# Mutations in an antibody Fv directed at glutaredoxin-related protein 5

The target is mitochondrial glutaredoxin-related protein 5 from an arthropod: MALKSGLSMAYKSLMRPSVVSQTRLYCRPLSAVATDEMKSKIDKLVANKKVVIFMKGDPQQPRCGFSNAVVQVLRMHGVDYDAHDVLSSEELRKGIKEYTSWPTIPQVFMNGEFVGGCDILLEKHQNGELIDELQKIGIKSALLESELSKDSTDK

The starting Fv, with its heavy (HC) and light (LC) chains each numbered sequentially, is: VH: EVQLVQSGAEVKKPGESLKISCKGSGYNFLSYQIAWVRQMPGKGLEWMGMIDPYFSYIRYSPSFQGQVTISADKSITTAYLQWSSLKASDTAMYYCARANGTLRRGLDYWGQGTLVTVSS VL: DIVMTQTPLSSPVTLGQPASISCRSSQSLVSSGGNILLSWLQQRPGQPPRLLIYKASNRFSGVPDRFSGSGAGTDFTLKISRVEAEDVGVYYCMQNLQTPHTFGGGTKVEIK

Co-folded model of the target and the binder:
């Protein structure tokens, strides 16, 4: 439908007819060869830092609302973390979903253990579990520190 | 100082719409949730629902799902409770409260309440 | 939904004497992190509720030390060591372990 100005004037109104045939190409290499290699790569990625996330985009420019929400929660808590952009590699995108058996992005790891995606992290943030889980891995939430300081100065 | 200031009392007729407000101040509005609580005349407290204004994430009690709309405008640090068509049974005191689930303090600061009277 | 049951419904008390209010939940209020998500609220006549106790036993800022909370699992108690005139009102327990958050039916404390 979009008008292609000046582009290949032979056929201006034809819809692109056959990109469908390429949908399967990005799936095949991951299913046959990359599984064990990709698992080893992901093992190393999630072990590299106390908090590691797989997201669409990067923390400065999240590419979806769910990824942005995870970034904002971690920012509120002052968490130092590694982020991996799954849009930069289809092998990684498929691999992380297989690794966790979790169908969506973002995905959050703490001390190498999968915690959940956006909805789970938001719930933990809102019900206070996230502060406890961060403390278990040696991270003191900035929200806890701020509230303790405020409480000690209230009269 | 943490304050939640609610809009004034309302006298309405059945079938009319209504939107009452709760303005938070003295704290980072986006770091906490706002809950709405109903108290019918002579009765106890009922949790209606809660909004996280940063994420626009809203949870309703099943008893109130579809009966009211909870919303917020973060630019003016205000939460709202809204009816599209009031019933006489909506006559009650309505409180907003700051939900401090993150630090496990429950509903730590409360608004002064908005009395809604619905009568023919 | 977690059902919260308070007893007694009314607690007339002589000034200076203790008061004790019980709250029972239909299931444990202990979170996966080990926190007890039970609060106590006070509503004085004509006033909004205010928070007294959170996480079963922690006094909120500005709450006198004559108020104390205890309990674990499903059984909780609010105690007022020496009732003062300003303590007249209705006391509610509330759970915030899961939505919908739910309240007990309330206990009216009044002076004999």

All structures and binding effects described here are computed predictions, and none has been measured.

1. The first variant combines HC Tyr54Phe, HC Phe55Asp and LC Gly33Ala. In the starting design, HC Tyr54 hydrogen-bonds to target Gln72 and rests against Gln72 and Met76, HC Phe55 sits among target Ala69, Gln72, Val73, Met76 and Leu122, and LC Gly33 grazes target Asp132. Predicted affinity falls sharply, leaving the starting design as the running best. The variant cannot be placed reliably on the target. A carboxylate facing a largely nonpolar patch is a plausible cause, although the three mutations are not separated.

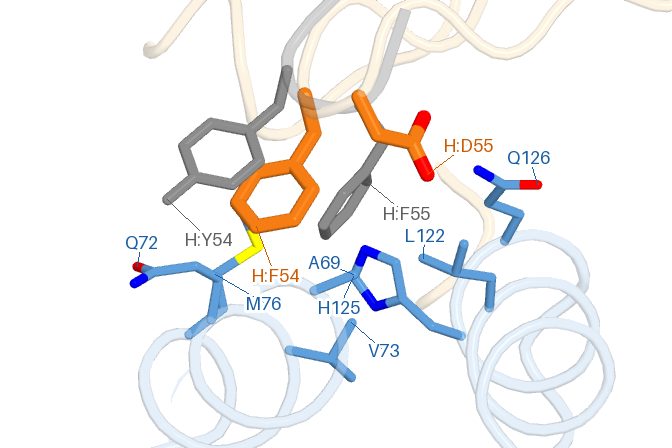
HC Phe55Asp and Tyr54Phe are overlaid on the earlier pose, with old side chains in gray, new ones in orange and target residues, including Gln72, Val73, Met76 and Leu122, in blue. Only one of the repeated predictions is pictured each time, with dashes for its possible hydrogen bonds; a bond that most other predictions lack is treated as absent in the text.

2. LC Ser31His replaces a CDR-L1 serine that has no lasting contact with the target. The mutation is predicted to diminish binding and is not kept. No dependable bound arrangement emerges, so contacts cannot explain the loss, though the site may lack room for a ring.

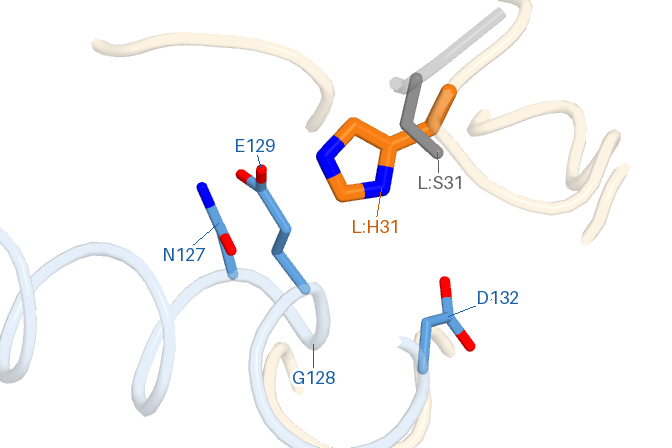
LC Ser31His is shown near target Asn127, Gly128, Glu129 and Asp132.

3. In CDR-H1, HC Tyr32Arg changes a residue that hydrogen-bonds to target Glu147. The exchange is predicted to be tolerated without benefit, and the tyrosine stays. Arginine forms a salt bridge with the same glutamate, while HC Asp52 loses its packing against target Gln126 and HC Arg104 its hydrogen bond to the backbone of target Asn127. These losses may offset the new ion pair, or either kind of polar partner may serve Glu147 equally well.

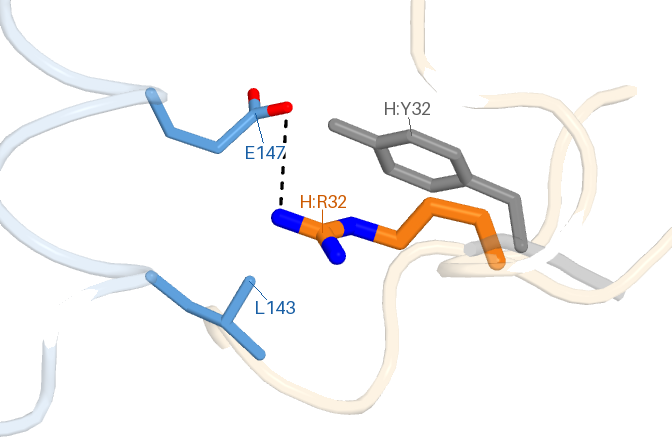
HC Tyr32Arg is shown with target Leu143 and Glu147.

4. LC Gly33His adds a side chain where CDR-L1 only brushes target Asp132. Predicted affinity falls relative to the running best. The histidine lies against target Asp132 and Glu133, but the hydrogen bond from HC Arg104 to the backbone of target Asn127 disappears. Covering carboxylates without pairing with them can cost hydration, and the loop may also depend on the conformational freedom of glycine.

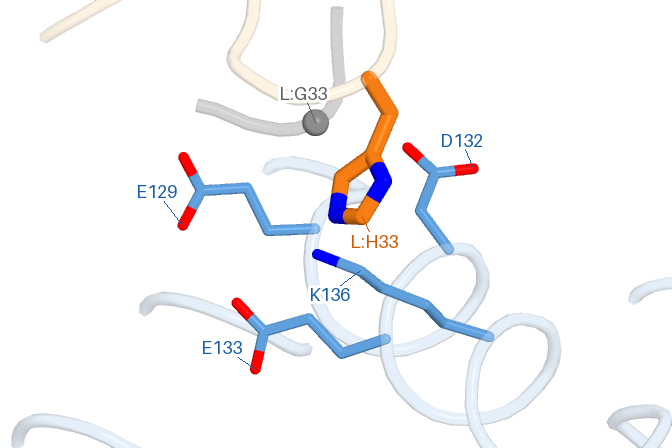
LC Gly33His appears beside target Glu129, Asp132, Glu133 and Lys136.

5. HC Tyr54Trp, HC Phe55Arg and LC Ser31Arg are introduced together. The two original CDR-H2 rings cover the target helix around Gln72 and Met76, whereas the serine has no regular partner. The combination is predicted to be severely damaging and is discarded. Its placement on the target is uncertain. Like aspartate in variant 1, arginine at HC position 55 would bring a charge to a nonpolar surface, though the other two mutations may share the blame.

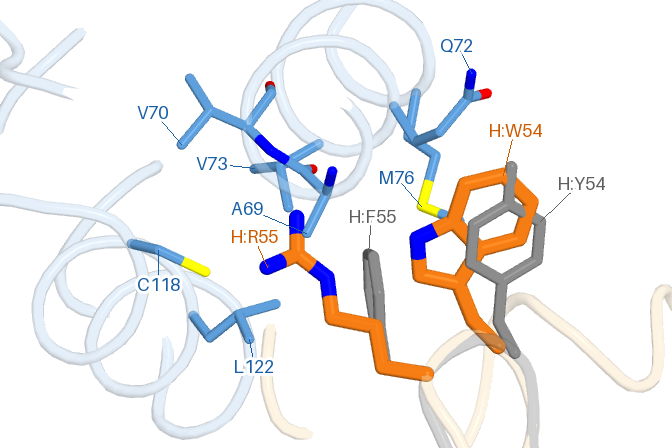
HC Phe55Arg and Tyr54Trp are overlaid on the earlier pose, near target Ala69, Gln72, Val73, Met76 and Leu122.

6. HC Tyr54Leu alters only the ring that contacts target Met76 and hydrogen-bonds to Gln72. Predicted affinity falls, so the tyrosine is retained. Leucine still reaches Met76 but no longer engages Gln72. LC Ser31 gains a hydrogen bond to target Asp132, while HC Thr102 and HC Arg104 lose bonds to the target backbone at Gln126 and Asn127, respectively. The shorter aliphatic side chain seems to replace only part of what tyrosine provides.

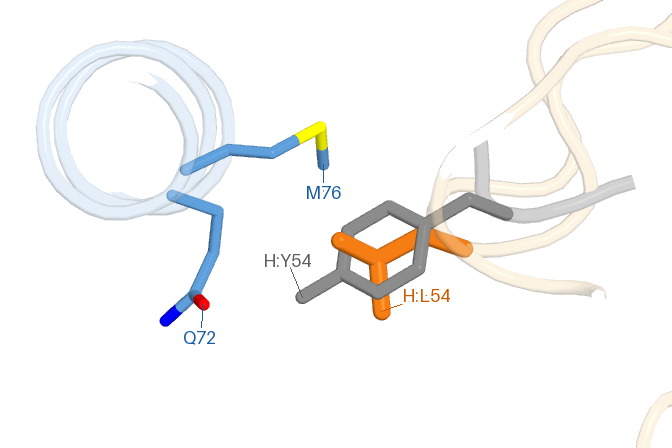
HC Tyr54Leu is shown with target Gln72 and Met76.

7. HC Ser56Asn changes a CDR-H2 residue that makes no persistent contact with the target. Predicted affinity rises, and this variant becomes the running best. The asparagine has no steady target partner either, so direct contacts do not account for the gain. An effect on the shape of the loop that presents HC Phe55 is possible but speculative.

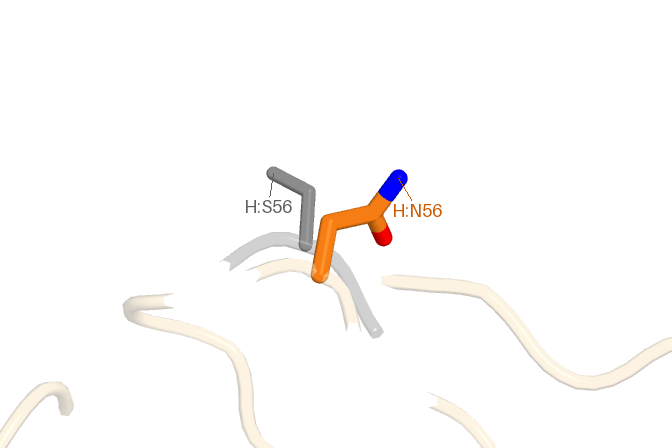
HC Ser56Asn is shown with no target residue near enough to be drawn.

8. HC Arg59Ser shortens a CDR-H2 side chain that, in the running best, forms a salt bridge with target Glu123. The mutation is predicted to be damaging and is dropped. Serine makes no stable contact with the target, probably because it has neither the reach nor the charge to engage this acidic helix.

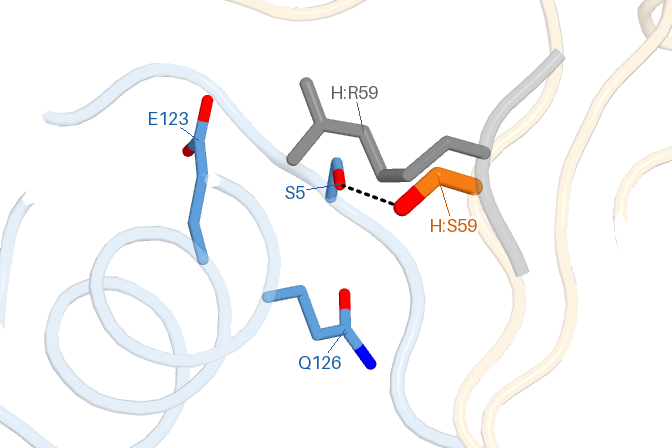
HC Arg59Ser appears with target Ser5, Glu123 and Gln126.

9. In CDR-H3, HC Thr102Ile replaces a residue that hydrogen-bonds to the backbone of target His125 and, through its own main chain, to that of Gln126. The mutation is predicted to boost binding greatly and is carried forward with HC Ser56Asn. Isoleucine gives up those bonds and settles against target Leu143, Leu144 and Glu147, and HC Gly101 also loses its main-chain bond to target Gly128. Burying hydrocarbon against two leucines probably outweighs the lost hydrogen bonds, whose partners can be satisfied by water instead.

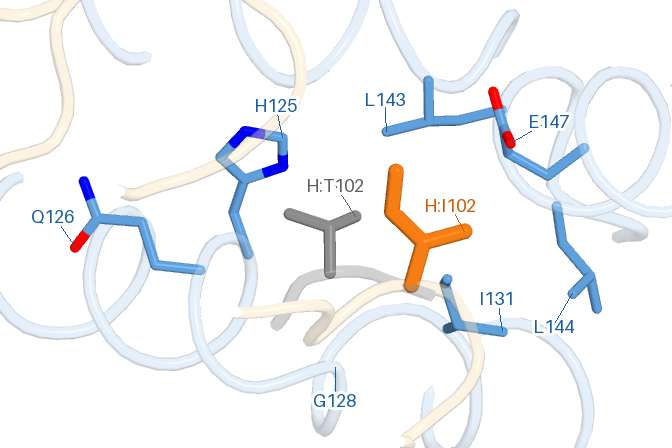
HC Thr102Ile is shown among target His125, Gln126, Ile131, Leu143, Leu144 and Glu147.

10. This variant carries HC Gly101Ser, Ile102Leu and Arg105Ser, all in CDR-H3. Beforehand, the glycine skims target residues 126 to 128, the isoleucine contacts target Leu143, Leu144 and Glu147, and the arginine pairs with target Asp151. Together the mutations are predicted to diminish binding, and none is kept. The Fv shifts on the target. HC Ser101 bonds to the backbone of target Gln126 and HC Asn100 to target Glu147, but HC Leu102 misses Leu144 and the Asp151 salt bridge is gone, as are hydrogen bonds from HC Asp52 to target Gln126 and from LC Ser32 to target Lys136. Removing a positive charge beside an acidic helix is a reasonable suspect, though it is not tested alone.

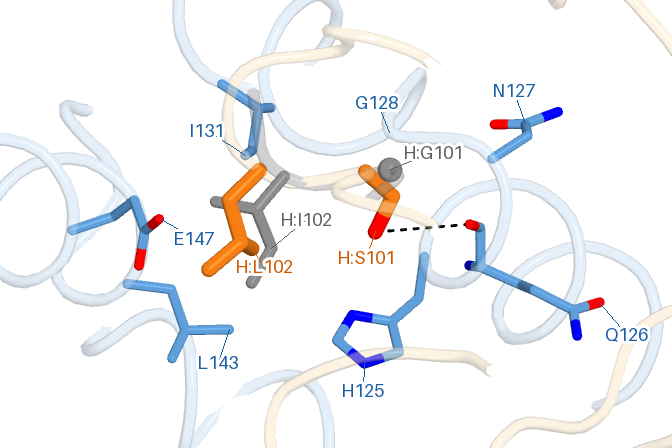
HC Ile102Leu and Gly101Ser are shown with target Gln126, Asn127, Ile131, Leu143 and Glu147.

11. HC Tyr57Phe removes the hydroxyl from a CDR-H2 ring that leans on target Gln126. Predicted affinity is essentially unchanged, and the running best stands. Phenylalanine makes only glancing contact with Gln126, which suggests that the hydroxyl and this packing contribute little in the present background.

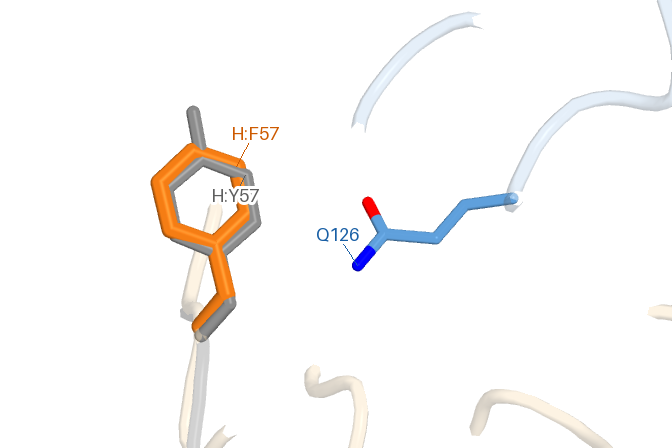
HC Tyr57Phe is shown beside target Gln126.

12. LC Leu37Ile moves the branch point of a CDR-L1 side chain with no sustained target contact. The change is predicted to be tolerated, with no clear gain, and is not adopted here. Isoleucine likewise stays off the target. Nearby LC Ser31 acquires a hydrogen bond to target Asp132, apparently too small a benefit to register.

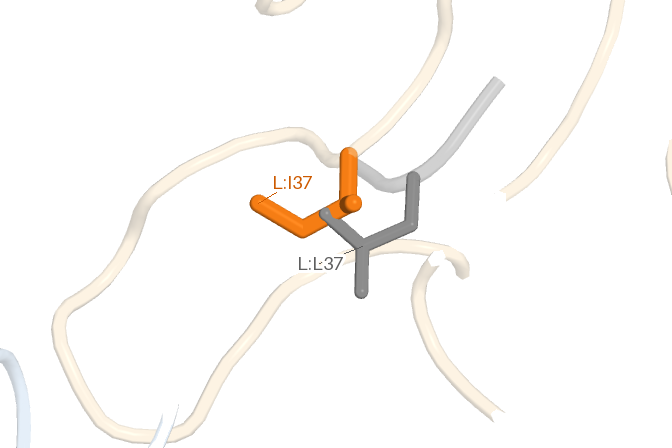
LC Leu37Ile is shown with no target residue within drawing distance.

13. HC Arg104Asp reverses the charge of a CDR-H3 residue that forms salt bridges with target Glu129 and Asp132, lies over Gly128 and hydrogen-bonds to the backbone of Asn127. Predicted affinity falls steeply, and the arginine is retained. The modelled complex is too uncertain for new contacts to be assigned. Most likely, aspartate both removes this network and repels the two target carboxylates.

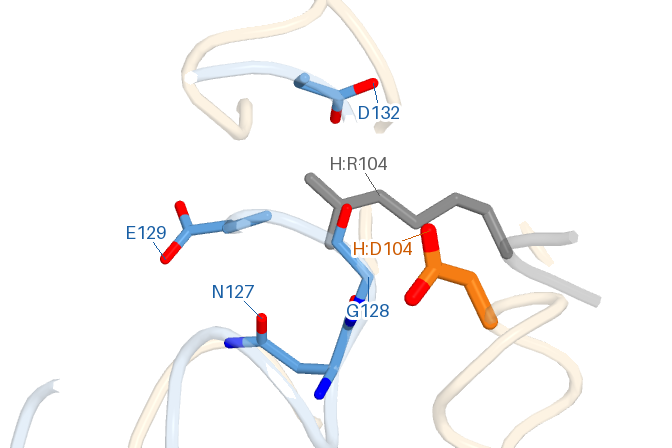
HC Arg104Asp appears with target Asn127, Gly128, Glu129 and Asp132.

14. HC Asp52Asn is combined with HC Tyr57Phe and LC Leu37Ile. In the running best, both CDR-H2 residues touch target Gln126, the aspartate also hydrogen-bonding to it, while the leucine has no target partner. The combination is predicted to be advantageous, and all three mutations enter the running best. HC Asn52 preserves the Gln126 contacts, and HC Phe57 now spans target Asp119, Leu122 and Gln126. New hydrogen bonds link LC Ser31 and the LC Gly33 backbone to target Asp132, and LC Thr99 to target Glu123. Removing a negative charge may let the Fv sit more closely against this acidic surface. The other two mutations are neutral singly, but HC Asp52Asn is never tried alone, so the gain may require the combination.

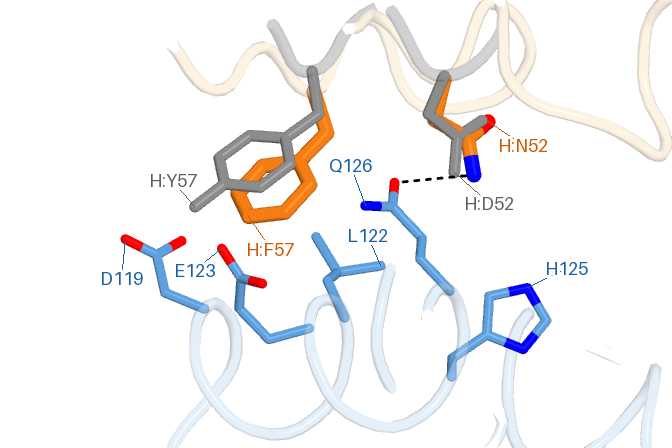
HC Tyr57Phe and Asp52Asn are shown with target Asp119, Leu122, Glu123, His125 and Gln126.

15. HC Arg59Tyr substitutes an aromatic ring for the arginine, which now forms salt bridges with both Asp119 and Glu123 of the target. The mutation is predicted to diminish binding and is set aside. Tyrosine finds no lasting contact, and the LC Gly33 backbone loses its bond to target Asp132. Since a large neutral residue falls short here, as does the small one in variant 8, positive charge appears to matter more than bulk.

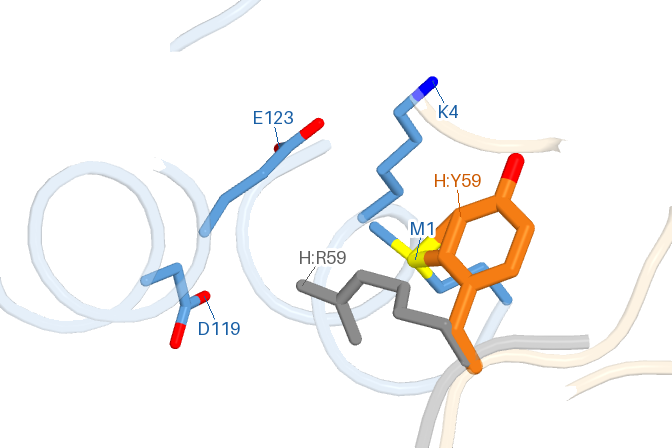
HC Arg59Tyr is shown with target Met1, Lys4, Asp119 and Glu123.

16. HC Phe55Ser puts a small polar group in place of the ring that contacts target Ala69, Gln72, Val73, Met76 and Leu122. A large fall in predicted affinity follows, and the phenylalanine stays. Serine does not engage the patch and the Fv shifts, separating HC Gln33 from target Gln126, HC Tyr54 from target Met76 and HC Phe57 from target Leu122. This single mutation suggests that the ring is a hydrophobic anchor that also positions its neighbors, consistent with variants 1 and 5.

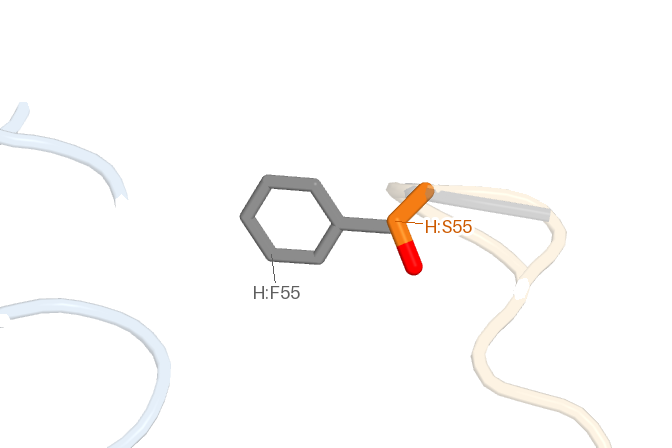
HC Phe55Ser is shown with the previous binder overlaid on the new pose and no target residue near enough to be drawn.

17. HC Ile102Leu exchanges isomers at a position that now contacts target Ile131, Leu143, Leu144 and Glu147. Predicted affinity holds roughly level, and the running best keeps isoleucine. Leucine retains contact with Ile131 and Leu143, which seems to provide enough nonpolar burial. Although the background differs, this points toward the other two mutations as the source of the loss in variant 10.

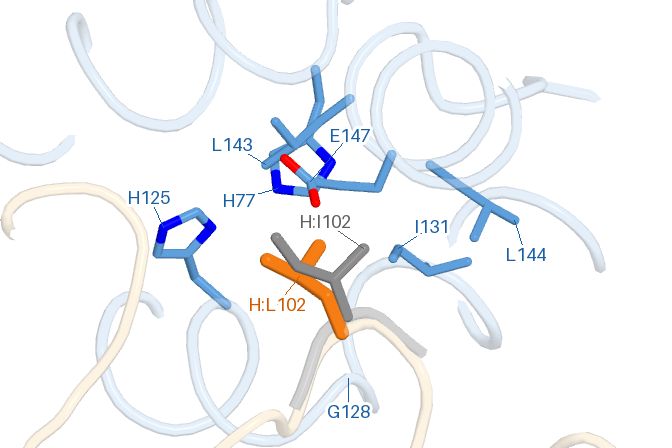
HC Ile102Leu is shown among target His125, Ile131, Leu143, Leu144 and Glu147.

The best design overall is variant 14, which carries HC Asp52Asn, Ser56Asn, Tyr57Phe and Thr102Ile together with LC Leu37Ile. Its interface is modelled with confidence, and its predicted affinity is far above that of the starting design.

Its sequence is: VH: EVQLVQSGAEVKKPGESLKISCKGSGYNFLSYQIAWVRQMPGKGLEWMGMINPYFNFIRYSPSFQGQVTISADKSITTAYLQWSSLKASDTAMYYCARANGILRRGLDYWGQGTLVTVSS VL: DIVMTQTPLSSPVTLGQPASISCRSSQSLVSSGGNIILSWLQQRPGQPPRLLIYKASNRFSGVPDRFSGSGAGTDFTLKISRVEAEDVGVYYCMQNLQTPHTFGGGTKVEIK

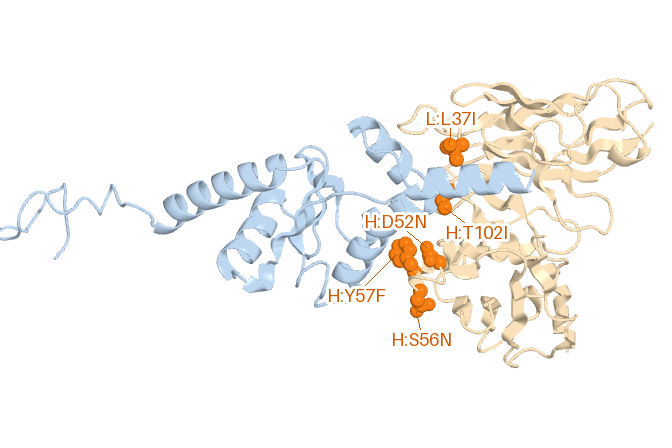
The final complex is shown with the target in pale blue, the binder in pale orange and the side chains that differ from the start as orange spheres.

Against this target, the predictions favor two hydrophobic anchors supported by positive charges. One anchor is the aromatic ring of HC Phe55, set against target Ala69, Val73, Met76 and Leu122, and flanked by HC position 54, where tyrosine is preferred to leucine. The other is a branched aliphatic residue at HC position 102, facing target Ile131, Leu143 and Leu144, where isoleucine far outperforms threonine and leucine does about as well as isoleucine.

The acidic surface around these patches favors arginine at HC position 104, opposite target Glu129 and Asp132, and at HC position 59, opposite target Asp119 and Glu123. Support for HC Arg105 near target Asp151, and for a neutral amide at HC position 52 alongside HC Phe57, comes only from combined mutations. Asparagine is favored at HC position 56 for reasons the contacts do not reveal.

The predictions argue against small polar or charged residues at HC position 55, an acid at HC position 104, neutral replacements for HC Arg59, and histidine at LC position 31 or 33. Added contacts alone are a poor guide, since the new salt bridge at HC position 32 leaves predicted affinity level, whereas the largest predicted gain comes from trading hydrogen bonds for nonpolar packing.